# Designing a minibinder against a SUKH-3 immunity protein

The target is the SUKH-3 immunity protein of a toxin-antitoxin system from Oryzihumus.

Target sequence: MTLWGDTAAYTVAPGAPRPAVDTAHRGALLALVERLEMVSLEIPRRGPWPPEVAKAVTAMLPRRRRLSPRRRASVCTDLVPADSRELALAVAVVPYADYVVGITHDGTVAYDTVDQGTAPRFELTATELQAVQDYMTAQGVSPDLLVPDTRRDTHG

Starting binder sequence: MKKISKKRLEYFKRLFNRLGLLDDEEFEILFKIYTEFFDDAYEALRELFKAVFQLKKKLKKKR

All structures and binding outcomes here are computed predictions, not measurements.

## 1. Mutant R46D/F53Y/Q54Y

With R46D, F53Y and Q54Y in the starting binder, affinity is predicted to fall sharply. The starting design remains the incumbent, the best so far. Its Arg46 forms a salt bridge with target Glu123, Phe53 rests on target Ile103, Asp106 and Gly107, and Gln54 hydrogen-bonds to the backbone of target Asp106. The mutant cannot be placed reliably. Aspartate may repel Glu123, but any of these helix 3 replacements could contribute.

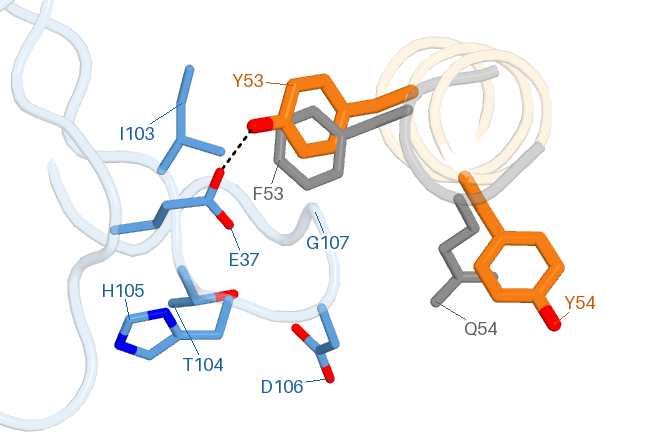
F53Y and Q54Y near target Ile103 and Asp106, with old side chains gray, new ones orange and target residues blue. Only one of the repeated predictions is pictured each time, with dashes for its possible hydrogen bonds; the text counts only contacts that most of the models share.

## 2. Mutant L15V/K57E

In silico, the affinity of L15V/K57E declines relative to the incumbent. Binder Val15 keeps leucine's contact with target Val101 and adds Ser40 and Tyr99. Glu57, however, loses lysine's salt bridge to target Glu37 and its hydrogen bond to the His105 backbone. Reversing the charge opposite an acid is the likelier cause.

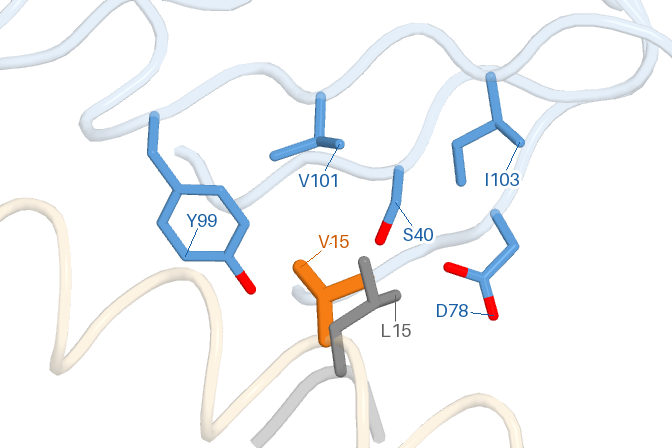
L15V near target Ser40, Tyr99 and Val101.

## 3. Mutant K2Y/R8M/L15T

Together, K2Y, R8M and L15T greatly decrease predicted affinity, and no dependable complex emerges. In the incumbent, Lys2 only grazes target Arg152, Leu15 meets target Val101, and Arg8 lies against target Val114 while pairing with Asp112. Methionine cannot supply that salt bridge, which may remove an anchor for helix 1.

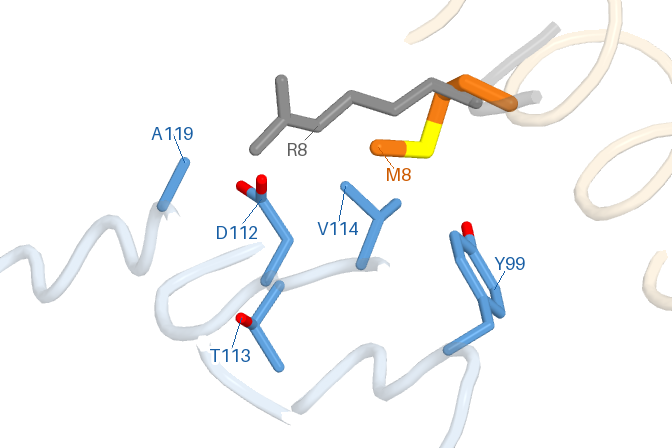
R8M near target Asp112 and Val114.

## 4. Mutant R14Y/D40S/K57F

With R14Y, D40S and K57F, modelled binding weakens severely, leaving the binder's position uncertain. Binder Asp40, in a loop, only brushes target Arg152, but Arg14 and Lys57 pair with target Glu42 and Glu37. Exchanging both cations for neutral rings plausibly suits these acids poorly.

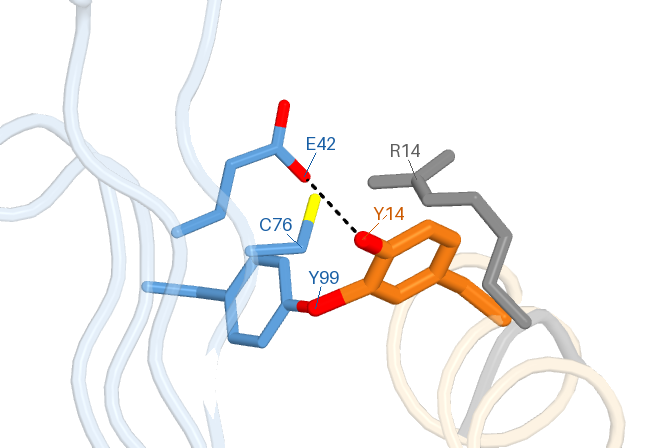
R14Y near target Glu42 and Tyr99.

## 5. Mutant F49M/K50D

Against the incumbent, F49M/K50D ranks far lower for predicted binding and yields no trustworthy placement. Binder Phe49 normally covers target Ile103, while Lys50 pairs with target Asp106, lies along Gly107 and hydrogen-bonds to Thr108. Aspartate would bring like charge to this acidic loop, and losing the ring may add to the cost.

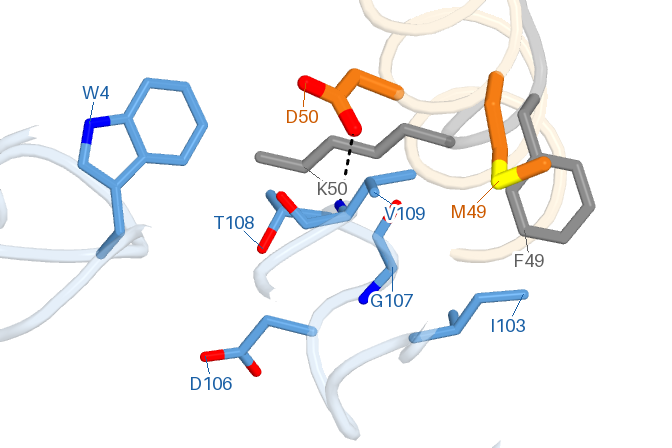
K50D and F49M near target Ile103, Asp106 and Thr108.

## 6. Mutant R8K/F16M/R46K

The replacements R8K, F16M and R46K are roughly neutral for predicted affinity, so the incumbent stays. Binder Lys8 trades arginine's salt bridge for glancing contact with target Asp112 and Tyr99. Lys46 still meets target Val109 but no longer pairs with Glu123. Binder position 16 makes no lasting contact in either form. The two bridges thus seem dispensable, at least while the positive charges remain.

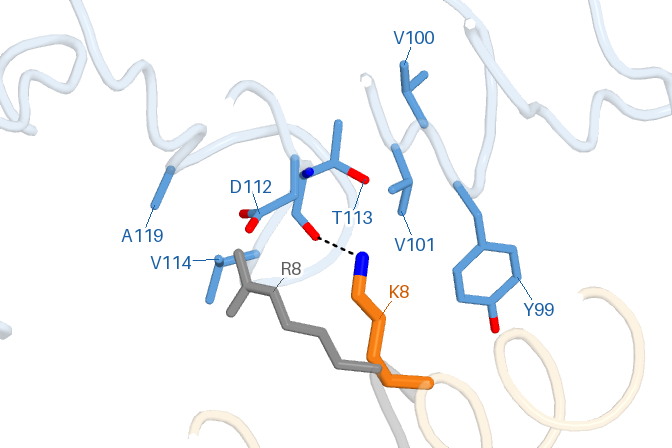
R8K near target Tyr99 and Asp112.

## 7. Mutant Y11V/R46K/F53W

Given Y11V, R46K and F53W, affinity is expected to increase, and all three pass into a new incumbent. Binder Trp53 keeps phenylalanine's contacts with target Ile103, Asp106 and Gly107, extends to Glu37 and Met38, and hydrogen-bonds to the His105 backbone. Its indole offers a broader surface and an NH donor. Lys46 stays against target Val109, without the Glu123 bridge.

Helix 1 gives up contacts. Val11 still meets target Tyr99 but loses tyrosine's contact with Val101 and its hydrogen bonds to Ser40 and Leu41. Binder Lys7, Arg14 and Arg18 release target Asp115, Glu42 and Ser40, respectively. Tryptophan plausibly outweighs these losses, although its effect is not isolated.

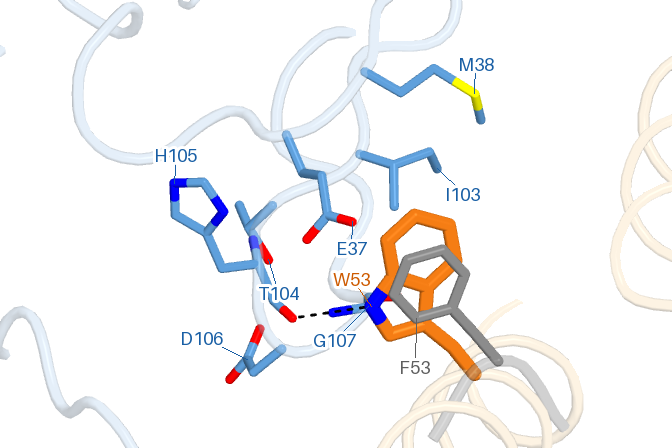
F53W near target Glu37, Met38, Ile103 and His105.

## 8. Mutant K2R/Q54N

The computed affinity of K2R/Q54N falls below that of the new incumbent. Binder Asn54 preserves the hydrogen bond to the backbone of target Asp106. Whereas Lys2 skims target Arg151, Arg2 approaches target Arg121. Repulsion there may explain the decline, which comes despite restored salt bridges from binder Arg14 and Lys46 to target Glu42 and Glu123.

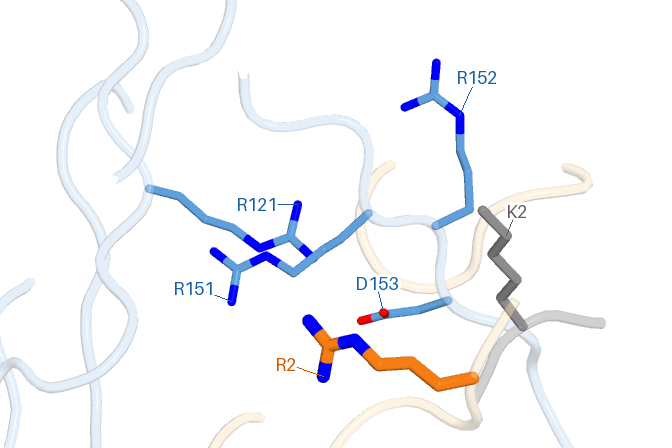
K2R near target Arg121 and Arg151, with the old binder laid onto the new pose.

## 9. Mutant I29R/R63Q

Within the binder, I29R and R63Q increase predicted affinity, and this mutant becomes the incumbent. Neither position 29, in helix 2, nor position 63, at the chain's end, holds a steady contact with the target before or after. The contacts do not explain the gain.

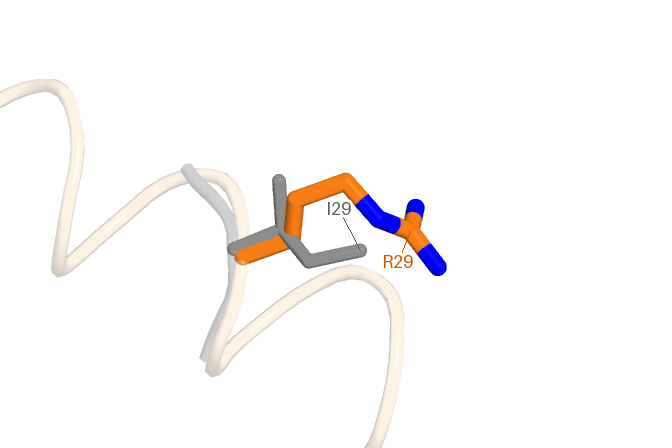
I29R, with no target residue close enough to be drawn.

## 10. Mutant V11E/D23N/R29K

With V11E, D23N and R29K, predicted binding weakens greatly. Binder positions 23 and 29 stay off the interface, while Glu11, like valine, lies against target Tyr99. The binder shifts: its Phe12 leaves target Val109, and its Lys7 and Arg14 change partners. Partly burying a carboxylate against an aromatic ring is one possible cost.

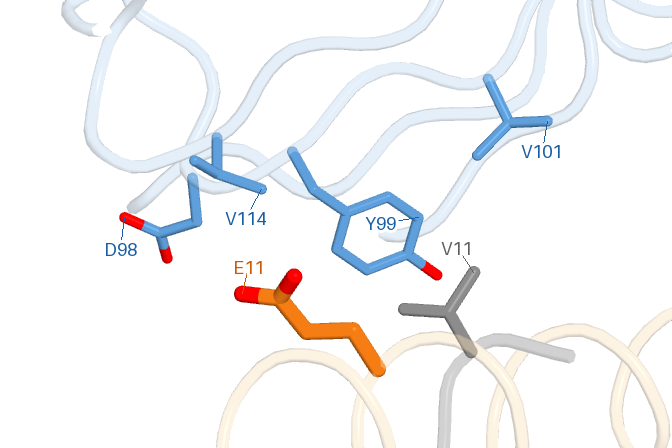
V11E near target Asp98, Tyr99 and Val101.

## 11. Mutant R18Q/D40I/K46A

Compared with the incumbent, R18Q/D40I/K46A ranks much lower for computed binding, with no reliable bound arrangement. In the incumbent, Arg18 lies on target Met38 and pairs with Asp78, Asp40 now bridges to target Arg152, and Lys46 contacts target Val109. Removing two ion pairs and shortening a contacting side chain probably combine to cause the loss.

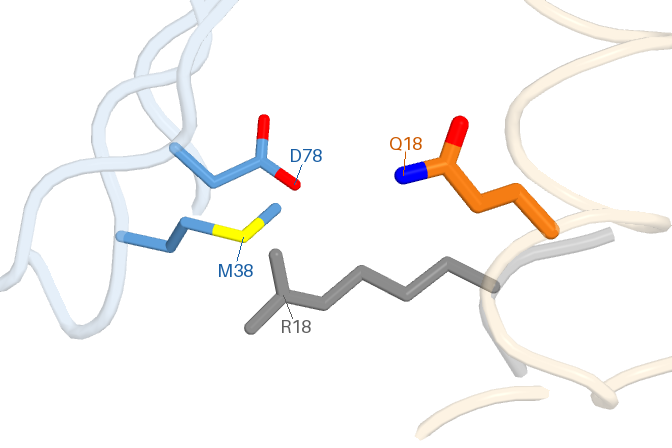
R18Q near target Met38 and Asp78, with the mutant laid onto the earlier design's pose.

## 12. Mutant K50R/W53F

The K50R and W53F replacements reduce predicted affinity. Binder Arg50 retains contact with target Gly107 but loses the Asp106 salt bridge, so charge alone does not preserve that pairing. Phe53 gives up tryptophan's contacts with target Glu37, Met38 and His105. Binder Arg14 also moves from target Ser40 and Asp78 to Glu42. The result supports Lys50 and Trp53 without separating their contributions.

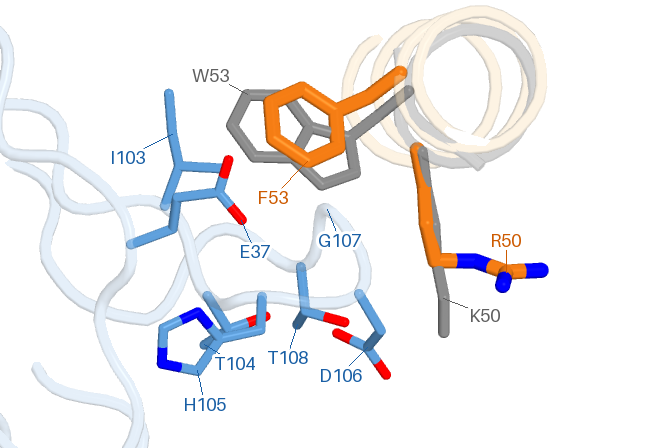
W53F and K50R near target Glu37, His105 and Asp106.

## 13. Mutant V11A/R18A/F49Y

After V11A, R18A and F49Y, affinity is expected to drop steeply, and the complex cannot be modelled with confidence. The alanines trim the side chain facing target Tyr99 and remove the one that pairs with target Asp78. Binder Tyr49 adds a hydroxyl to the ring facing target Ile103, where a polar group may be unwelcome.

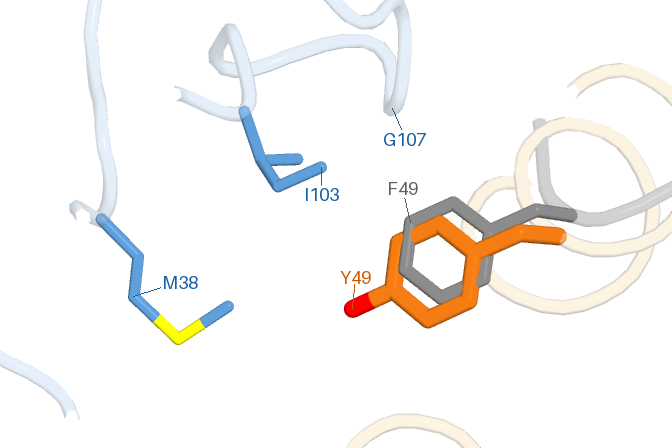
F49Y near target Met38, Ile103 and Gly107.

## 14. Mutant K13R/D23N

In silico, K13R/D23N is about level with the incumbent and is not carried forward. Neither position engages the target before or after. The binder shifts and exchanges contacts, its Arg14 leaving target Ser40 and Asp78 for Glu42 while its Leu19 gains target Met38. This tolerance suggests that D23N is not the main liability in mutant 10.

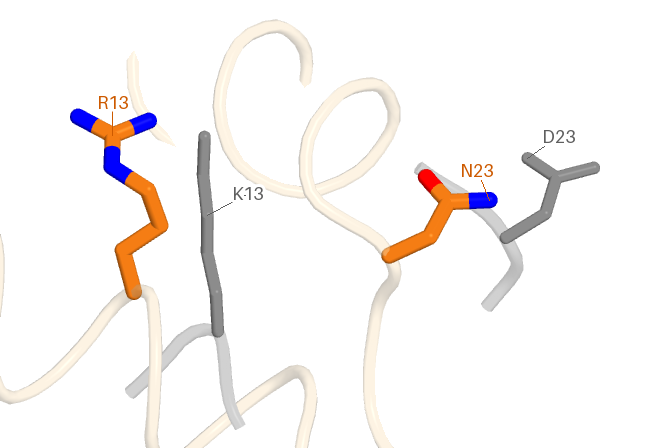
K13R and D23N, with no target residue close enough to be drawn.

## 15. Mutant L15Q/R18N/D40N

With L15Q, R18N and D40N, modelled binding becomes far weaker. Binder Gln15 hydrogen-bonds to target Ser40 and Asp78, which leucine only brushes. However, Asn18 and Asn40 lose the salt bridges to target Asp78 and Arg152, and binder Lys50 loses its bridge to target Asp106. The new hydrogen bonds apparently do not compensate for the missing ion pairs.

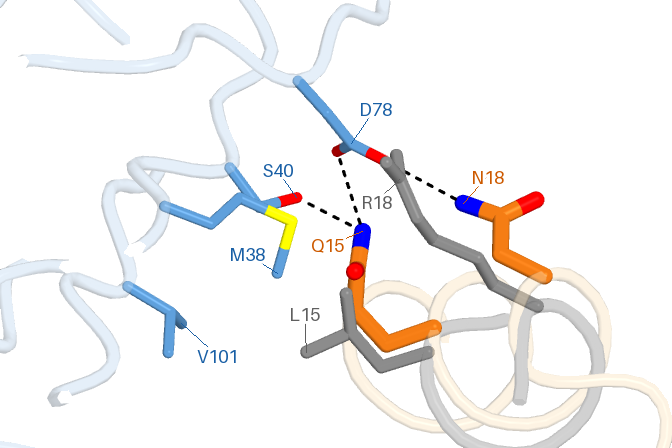
L15Q and R18N near target Met38, Ser40 and Asp78.

## 16. Mutant R14K/F49Q

Set against the incumbent, R14K/F49Q ranks far lower for predicted binding. Binder Lys14 pairs with target Glu42 in place of arginine's partners, Ser40 and Asp78. Gln49 only skims target Ile103, where phenylalanine sits firmly. The binder shifts, and its Lys7 and Lys50 lose their salt bridges. A need for a nonpolar ring at position 49 would fit the methionine, tyrosine and glutamine mutants alike, though each carries other replacements.

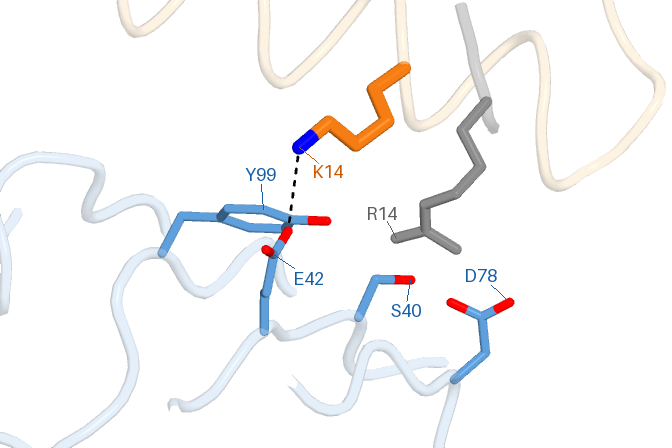
R14K near target Ser40, Glu42 and Asp78.

## 17. Mutant R18Y/K50I/W53F

The combination of R18Y, K50I and W53F strongly reduces predicted affinity and leaves the binding geometry unresolved. It removes the cations that pair with target Asp78 and Asp106, along with the indole that bonds to target His105. Neutral bulk appears to be a poor substitute for these polar interactions.

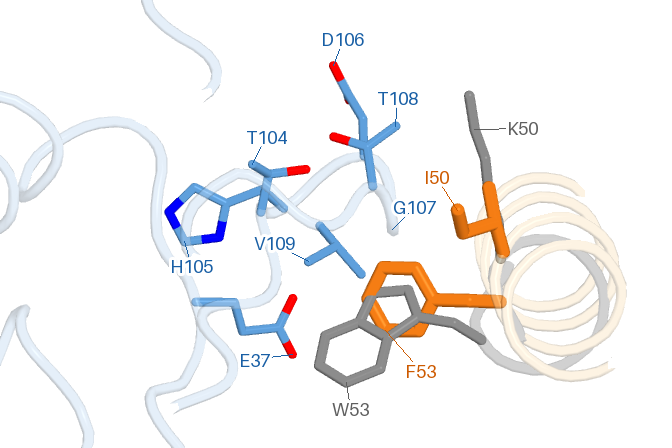
W53F and K50I near target His105, Asp106 and Gly107.

## 18. Mutant R8V/W53L/Q54N

Given R8V, W53L and Q54N, affinity is expected to decrease sharply, and no credible placement results. Valine cannot reproduce binder Arg8's salt bridge to target Asp112 and, unlike the tolerated lysine, carries no charge. Leucine is probably too small to span target Met38, Ile103 and Gly107 as tryptophan does. Binder Asn54 keeps its hydrogen bond in mutant 8, making it a less likely cause.

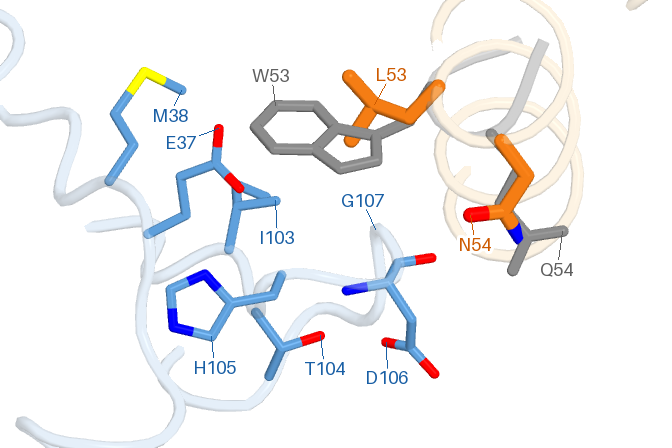
W53L and Q54N near target Met38, Ile103 and Asp106, with the mutant laid onto the earlier design's pose.

## 19. Mutant V11M/D40S/W53Y

The computed affinity of V11M/D40S/W53Y falls far below the incumbent's. Binder Met11 touches target Val101 as well as Tyr99, but the pose shifts and binder Phe12 loses Val101. Ser40 of the binder forfeits the bridge to target Arg152. Tyr53 hydrogen-bonds to target Glu37 and keeps Ile103 and Gly107, yet loses Met38, His105 and Asp106. These losses seem to outweigh the new contacts.

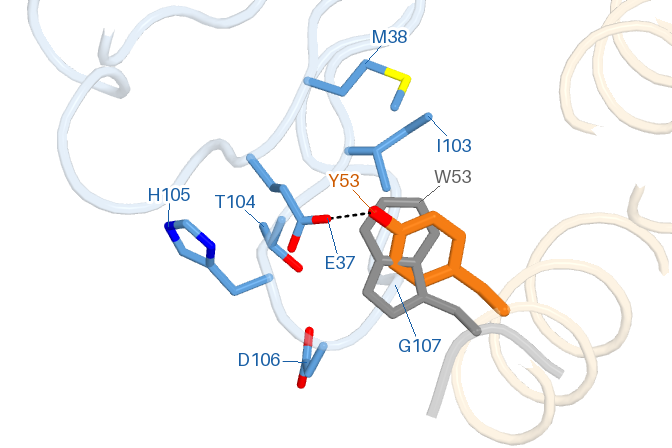
W53Y near target Glu37, Met38 and Ile103.

## What the target wants from a binder

The best design overall is mutant 9, which carries Y11V, I29R, R46K, F53W and R63Q. It ranks far above the start for predicted binding, and its interface is modelled with confidence.

Final binder sequence: MKKISKKRLEVFKRLFNRLGLLDDEEFERLFKIYTEFFDDAYEALKELFKAVWQLKKKLKKKQ

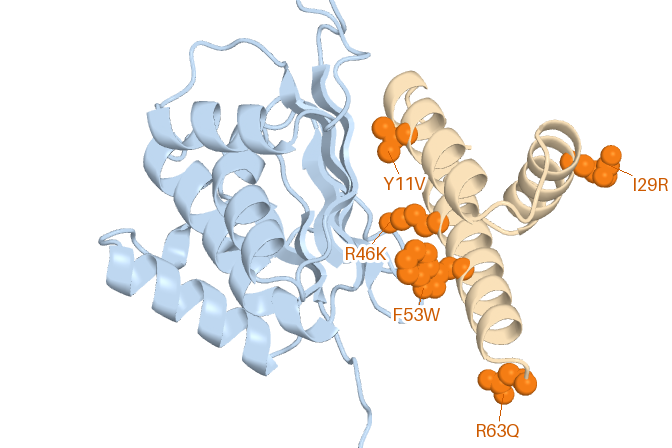
The final complex, with the target pale blue, the binder pale orange and side chains that differ from the start as orange spheres.

Every mutant combines replacements, so preferences at single positions are inferences. In helix 3, the predictions favor Phe49 and Trp53 over target Ile103, with the indole also reaching Met38 and the His105 backbone. Around these rings they favor Lys50 and Lys57 opposite target Asp106 and Glu37, Gln54 at the Asp106 backbone, and lysine or arginine at position 46 beside target Val109. Binder Tyr42 hydrogen-bonds to target Asp112 but is never varied.

In helix 1, they favor a cation at position 8 near target Asp112, and arginines at 14 and 18 near target Ser40 and Asp78. Compact, nonpolar Val11 suits target Tyr99, and leucine remains the choice at 15. Binder Lys7 and Phe12, both untested, add a salt bridge to target Glu42 and nonpolar contact with Val101 and Val109. Elsewhere, the predictions favor binder Asp40 opposite target Arg152, and the binder's Arg29 and Gln63 together, for reasons the contacts do not reveal.

The predictions disfavor neutralizing or reversing the binder's paired charges, shrinking the side chain at 53, replacing the phenylalanine at 49, and placing an acid at 11.